# Mutating a nanobody against a bacterial GNAT acetyltransferase

The target is a bacterial acetyltransferase of the GNAT family: MEIWEKKGDYLDPKRSNEIERAYIAKLEIEMKNGNCIAWVIEDKESVVASGAVTFISLVPNPSDLSSKVAYLHSMYTEKSYRNKKCAQQIIQKAIGLCASQGVKRIMLNASDAGQPVYQKIGFRSAPDTMRLFIAQV

The starting binder is a nanobody: QVKLEESGGGLVQAGGSLRLSCAASGRTDDIILLGWFRQTPGKERELVAAILTTDGDTHYADSVKGRFTISRDNAKSTVYLQMNSLKPEDTAVYYCAALRFGPVRYYWGPGTQVTVSS

Structure prediction before any mutation:
């Protein structure tokens, strides 16, 4: 069980506390519902990497009757830490948790910078996935 | 490569107990989950119990909660499944499983039969 726990008090205590409270409140709701699990990596009380999974109920398909999919999101690694396998460590925890709950599919939207990391781990493109943005008139 | 070998299966009366053991060898450093799956004919393997190697947290299928206990020895080379209050519905082939990182895949033992007679 992973919980967001860090604050930015040392940067700007008042501004950081307000931003942190709004961020934490959203995550606390999702974590209380069991729908979202998050991890952070700290170095000397600074968050240098993070990631989260949210569980999504989908219609079963022929290759996965479980109807439960994990969406990996909120992946962040501080620029100076990007060669230190921070994302890999978070993804290891996420995969272990998902597997322990019987989840067979993990999905994400990869940035250009993130794609090599995810591909090395074993993520593959799913080009049959489509998105529609509904614009207001 | 991870090699897994189960033992402890057999025939038992309903209400009885069995303890399964699984010895893991080979490349065990990158294992992120050790656990037990079971399979009845014509169905997919289902997760029964698991230990996450990163923090030691345990997870159970709802159908076995309170009756089964997964544990791991101090050397972390053997994982156990204590099965109490067995029901005929628990009859299955039980597989030890390891989920190894990089690339992510499962390794399986050959399986051990558990038969619970009423």
């Amino acid at each position: 069980m992973e919980i967001w726990e860090k604050k930015g008090d040392y940067l700007d205590p008042k501004r950081s506390n307000e931003i942190e409270r709004a961020y934490i409140a959203k995550l606390e709701i999702e974590m209380k519902n069991g729908n979202c699990i998050a991890w952070v990596i700290e170095d000397k009380e600074s968050v240098v990497a993070s990631g989260a999974v949210t569980f999504i109920s989908l219609v079963p398909n022929p290759s996965d009757l479980s109807s439960k999919v994990a969406y990996l999101h909120s992946m962040y690694t501080e620029k100076s830490y990007r060669n230190k396998k921070c994302a890999q460590q978070i993804i290891q925890k996420a995969i272990g948790l998902c597997a322990s709950q019987g989840v067979k599919r993990i999905m994400l939207n990869a940035s250009d910078a993130g794609q090599p990391v995810y591909q090395k781990i074993g993520f593959r493109s799913a080009p049959d996935t489509m998105r529609l943005f509904i614009a207001q008139v | 490569q991870v090699k897994l070998e189960e033992s402890g299966g057999g025939l038992v009366q309903a209400g009885g107990s069995l303890r399964l053991s699984c010895a893991a060898s080979g490349r065990t450093d990158d294992i992120i989950l050790l656990g037990w799956f079971r399979q009845t004919p014509g169905k997919e393997r289902e997760l029964v119990a698991a230990i996450l190697t990163t923090d030691g947290d345990t997870h159970y299928a709802d159908s076995v909660k309170g009756r089964f206990t997964i544990s791991r020895d101090n050397a972390k080379s053997t994982v156990y499944l204590q099965m109490n209050s067995l029901k005929p519905e628990d009859t299955a082939v039980y597989y030890c499983a390891a989920l190894r990182f990089g690339p992510v895949r499962y390794y399986w033992g050959p399986g051990t039969q558990v038969t619970v007679s009423s």

The site is mostly a helical stretch of the target, from Q88 to S100, along with nearby K104 and I121. The nanobody meets it with all three binding loops (CDR1, CDR2 and CDR3) and part of its framework. Numbering runs sequentially along each chain, not by an antibody scheme.

Every structure and change in binding described here is a prediction rather than a measurement. Each design adds one nanobody mutation to the working design, the best so far, and is compared with it.

## 1. What does L to Y at position 33 do?

L33, in CDR1, rests against target A99 and S100. Tyrosine is predicted to weaken binding greatly, and no reliable arrangement of the complex emerges. Its large, polar-tipped ring may not fit so close to the helix.

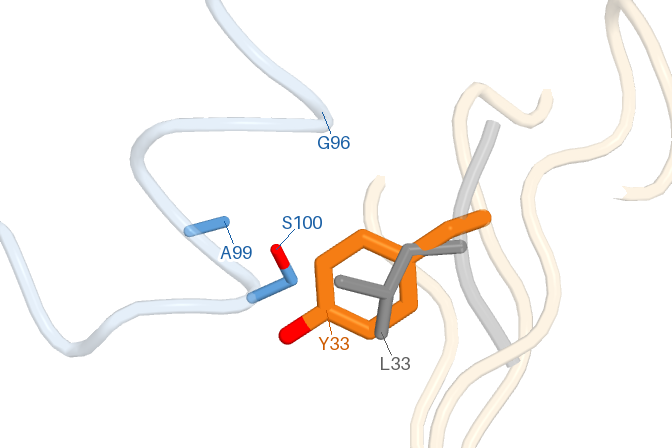
L to Y at position 33, with the old side chain gray, the new one orange, and target G96, A99 and S100 blue. The close-ups each come from a single predicted structure, whose polar contacts are dashed; the text goes by what most predictions agree on, which may be fewer bonds.

## 2. How does F to R at position 101 fare?

F101, in CDR3, lies across target Q88, Q92, I95 and I121. This design is expected to be a much weaker binder. Its placement is uncertain, but a charge plausibly sits poorly against two isoleucines.

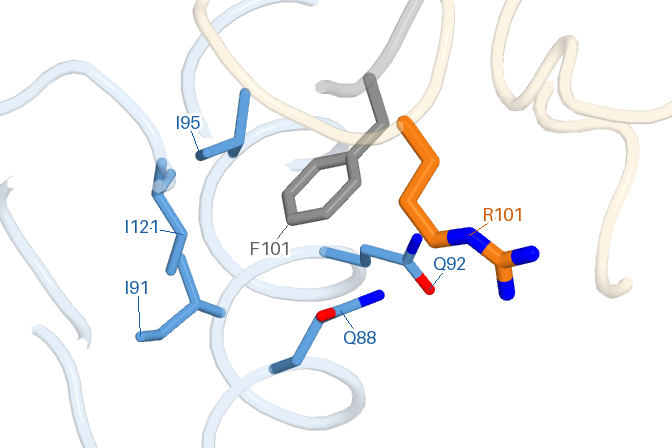
F to R at position 101, overlaid on the working design's pose, with target Q88, I91, Q92, I95 and I121.

## 3. What about Y to G at position 106?

Y106, in CDR3, only grazes target A99. Glycine is predicted to weaken binding sharply, leaving no dependable pose. So small a contact hardly explains this; the ring may instead support the loop.

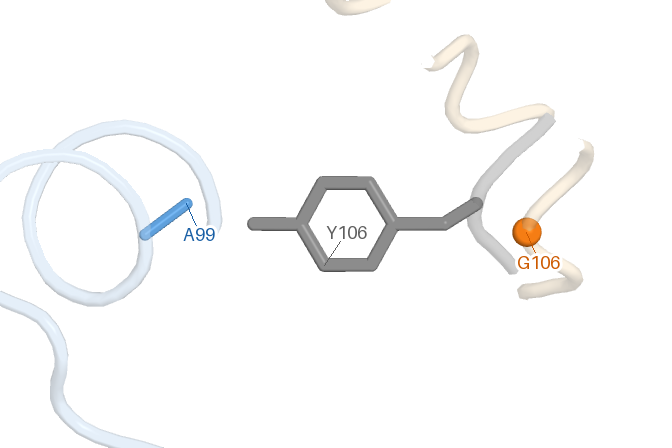
Y to G at position 106, beside target A99.

## 4. What follows from P to A at position 103?

P103, in CDR3, brushes target I121. The alanine design is expected to be a far weaker binder and cannot be placed reliably. Proline restricts the backbone, so it may hold the loop in a useful turn.

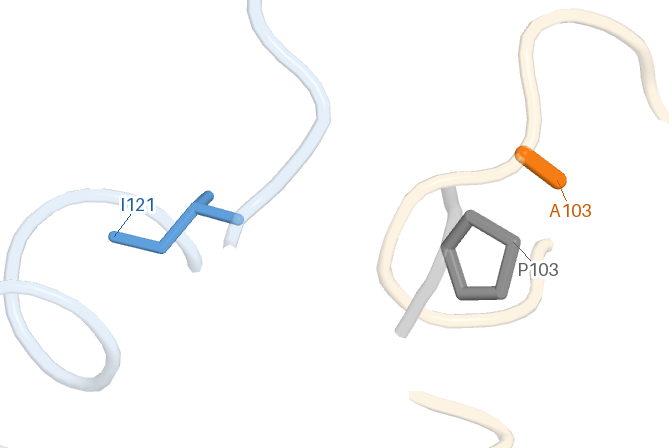
P to A at position 103, beside target I121.

## 5. Does D to N at position 55 matter?

D55, in CDR2, just reaches target K93. Its neutral counterpart is predicted to weaken binding. N55 has no lasting target contact, binder H59 shifts its hydrogen bond to the backbone of target S100, and binder F101 gains target I91. These changes offer no clear explanation.

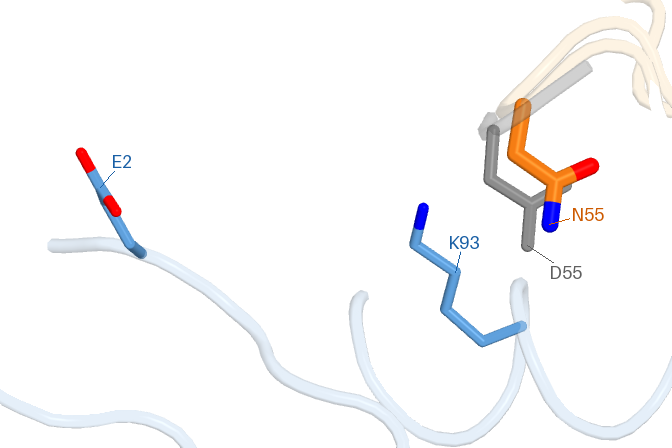
D to N at position 55, with target E2 and K93.

## 6. What does F to L at position 101 change?

The binder's F101 ring covers target Q88, Q92, I95 and I121. With leucine, the design is expected to be a weaker binder. Its pose is unresolved, but hydrophobicity alone seems insufficient to replace the ring in this loop.

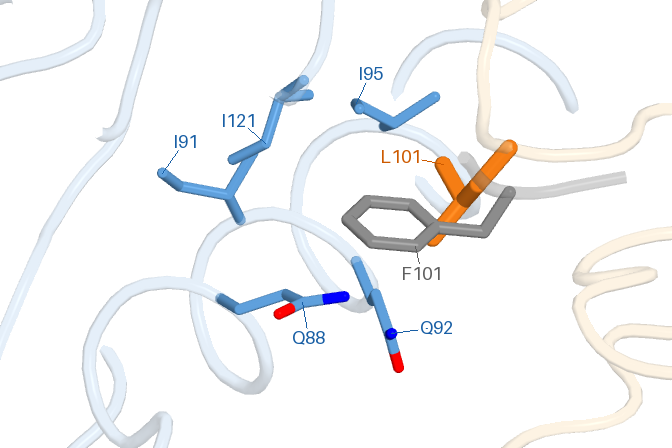
F to L at position 101, among target Q88, I91, Q92, I95 and I121.

## 7. How about G to L at position 102?

G102, in CDR3, makes no consistent contact with the target. Leucine is predicted to strengthen binding and joins the working design. L102 settles against target K120 and I121, while binder F101 gains target I91. The likely benefit is extra nonpolar surface buried against isoleucine and the lysine's hydrocarbon stem.

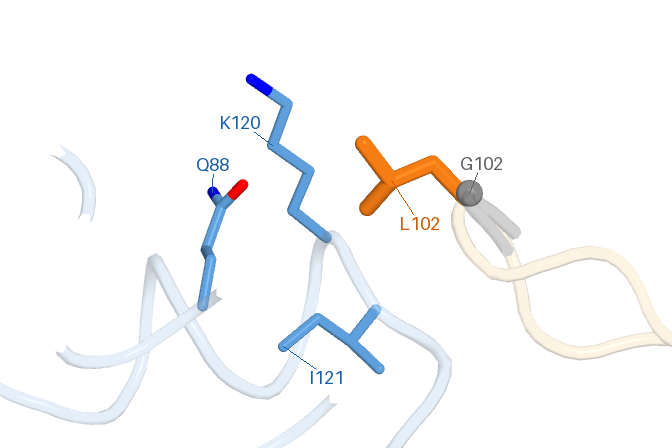
G to L at position 102, with target Q88, K120 and I121.

## 8. What does P to A at position 103 do beside L102?

The binder's P103 now lightly touches target K120, I121 and G122. Alanine is again predicted to weaken binding severely, with no trustworthy pose. The neighboring leucine apparently cannot make up for proline's shaping of the backbone.

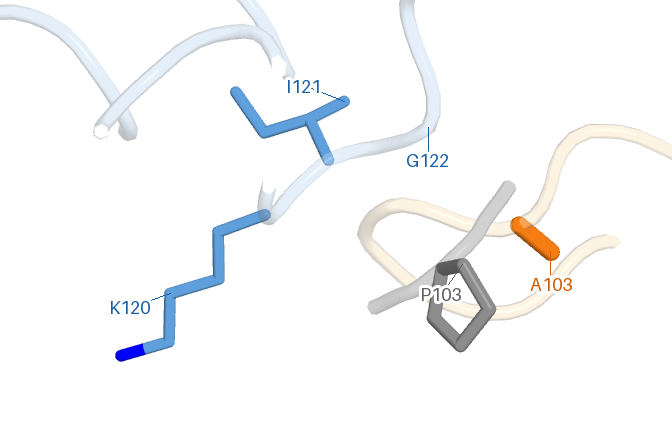
P to A at position 103, overlaid on the working design's pose, with target K120, I121 and G122.

## 9. How does L to H at position 33 fare?

The binder's L33 sits on target A99 and S100. The histidine design is expected to be a much weaker binder. H33 touches the same pair, which suggests that a polar ring suits this spot poorly even when it makes contact.

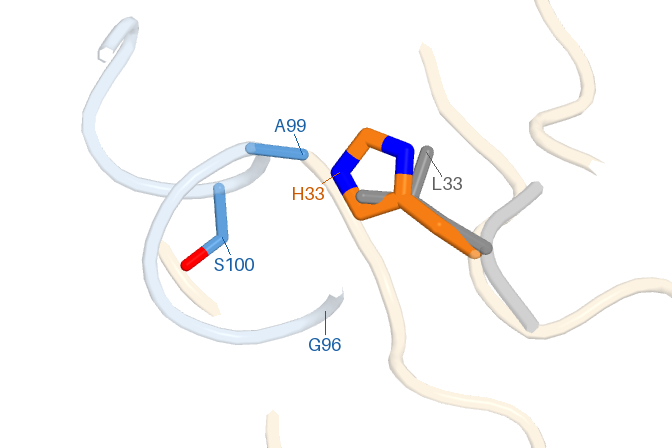
L to H at position 33, facing target G96, A99 and S100.

## 10. What comes of D to W at position 55?

In the working design, D55 now forms a salt bridge with target K93. Tryptophan is predicted to weaken binding. It leans on that lysine without pairing charges, and binder T54 gains a hydrogen bond to target Q92. The bulky ring may be awkward here.

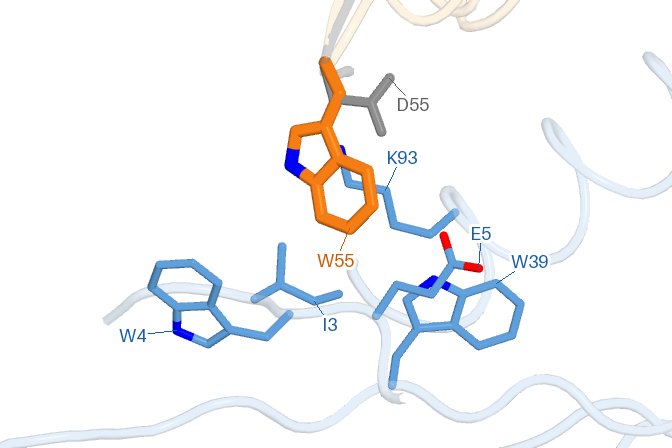
D to W at position 55, with target I3, W4, E5, W39 and K93.

## 11. And D to G at position 55?

This mutation removes the CDR2 side chain that pairs with target K93. Predicted binding is about the same, and the working design keeps D55. Glycine holds no contact with the target, so the salt bridge appears dispensable, or added flexibility offsets its loss.

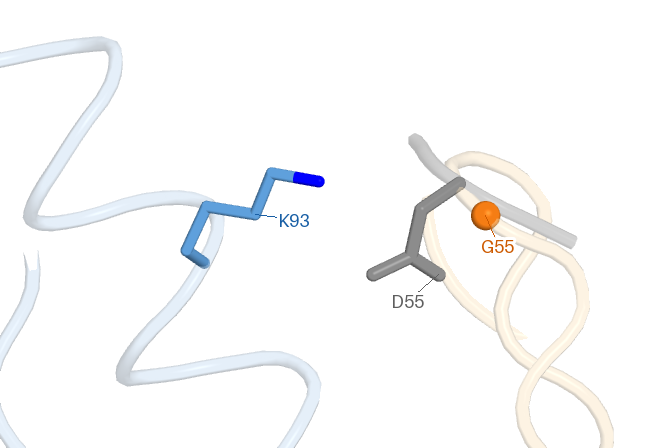
D to G at position 55, near target K93.

## 12. What happens with F to S at position 101?

The binder's F101 now spans target Q88, I91, Q92, I95 and I121. Serine is predicted to leave binding roughly unchanged, so F101 stays. S101 hydrogen-bonds to target Q92 and binder L102 reaches target Q88, while framework E44 loses target L65. The new bond and the leucine may compensate for the ring; the arginine and leucine mutations here were made without L102.

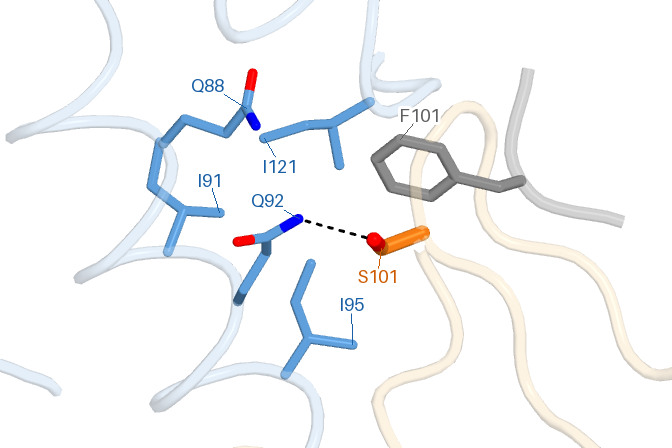
F to S at position 101, among target Q88, I91, Q92, I95 and I121.

## 13. What does L to A at position 33 do?

This mutation shortens the CDR1 side chain covering target A99 and S100. The design is expected to be a weaker binder. A33 loses both contacts, although binder A50 now meets target S100. Alanine probably leaves leucine's space underfilled.

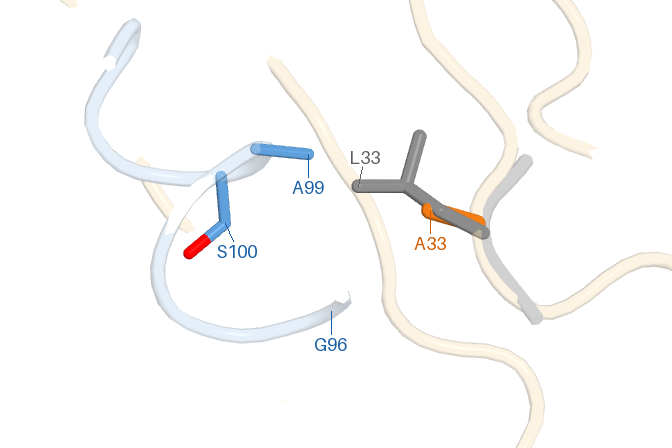
L to A at position 33, facing target G96, A99 and S100.

## 14. Does L to H at position 99 matter?

The binder's L99, in CDR3, skims target I95 and A99. Histidine is predicted to weaken binding greatly, and the complex has no well-defined pose. A polar ring may disturb nonpolar packing at the loop's base.

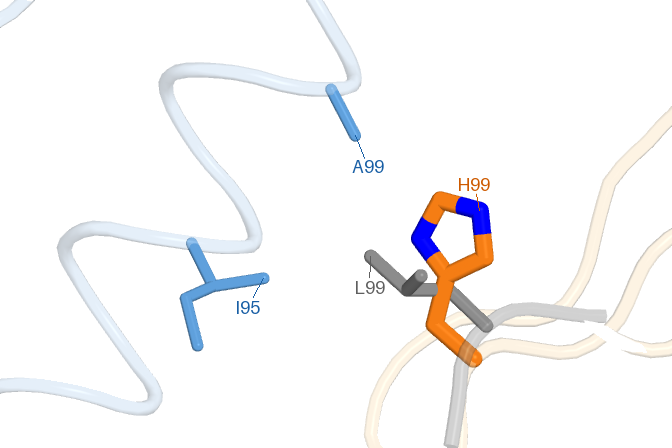
L to H at position 99, beside target I95 and A99.

## 15. What about R to T at position 100?

The binder's R100, in CDR3, has no regular partner on the target. The threonine design is expected to be a stronger binder and becomes the working design. T100 has no such partner either. Binder A50 gains target S100, binder L102 loses target K120, and binder V104 loses a backbone hydrogen bond to target I121. These contacts do not explain the gain, which might come from loop shape.

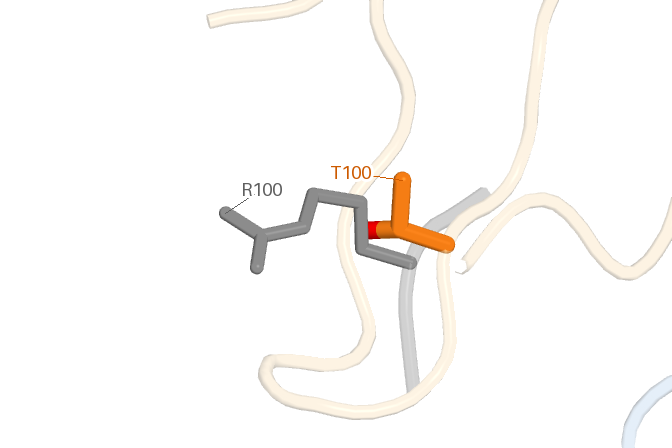
R to T at position 100, with no target residue close enough to draw.

## 16. How does L to I at position 102 fare?

The binder's L102 now rests on target I121. Isoleucine is expected to bind about equally well, so leucine remains. I102 touches target K120 instead, binder V104 regains its backbone bond to target I121, and binder A50 leaves target S100. These trades may cancel out.

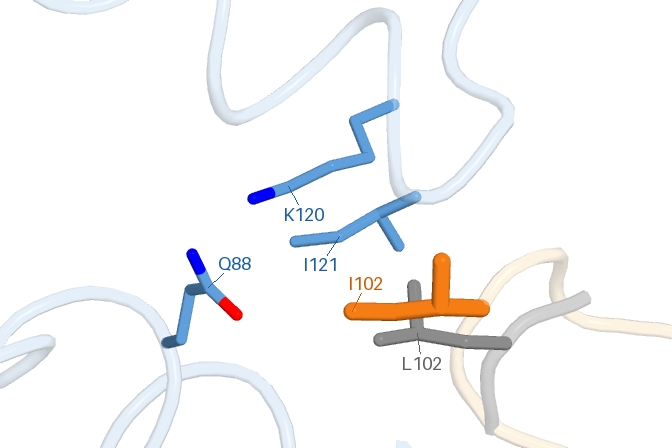
L to I at position 102, with target Q88, K120 and I121.

## 17. What does T to D at position 54 change?

T54, in CDR2, lies against target Q92 and K93. Aspartate is predicted to strengthen binding and is kept. D54 contacts target K93 and takes over the salt bridge from binder D55. Binder L52 adds target S100, and binder L102 adds target Q88 and K120. Position 54 probably presents a negative charge to K93 in better geometry.

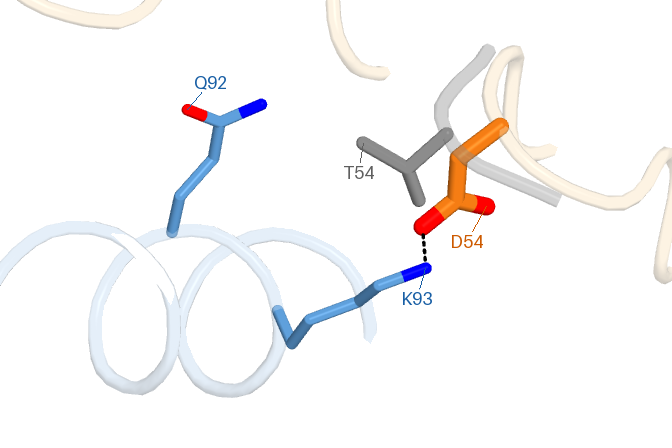
T to D at position 54, beside target Q92 and K93.

## What does this target want from a binder?

The best design combines G to L at position 102, R to T at position 100 and T to D at position 54. Its interface is confidently modelled, and it is expected to be a far stronger binder than the starting nanobody.

Its sequence is: QVKLEESGGGLVQAGGSLRLSCAASGRTDDIILLGWFRQTPGKERELVAAILTDDGDTHYADSVKGRFTISRDNAKSTVYLQMNSLKPEDTAVYYCAALTFLPVRYYWGPGTQVTVSS

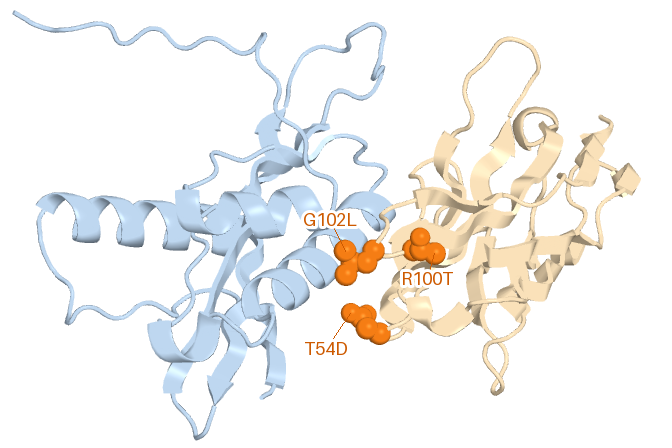
The final complex, with the target pale blue, the binder pale orange and the mutated side chains as orange spheres.

The predictions favor nonpolar cover along the target helix: binder I32, F101 and V104 around target I95, binder L52 over target G96, and binder L33 on target A99 and S100. Leucine or isoleucine at binder position 102 extends that cover toward target K120 and I121. With L102 present, serine can stand in at 101.

Around this core, the modelled interface pairs binder D54 and E44 with target K93 and K104, and binder H59 hydrogen-bonds to target S100. Within CDR3, the predictions prefer threonine to arginine at 100 and favor keeping L99, P103 and Y106, however little they touch the target.

They disfavor polar rings or alanine at binder position 33, asparagine or tryptophan at 55, and, at least in the starting loop, arginine or leucine at 101.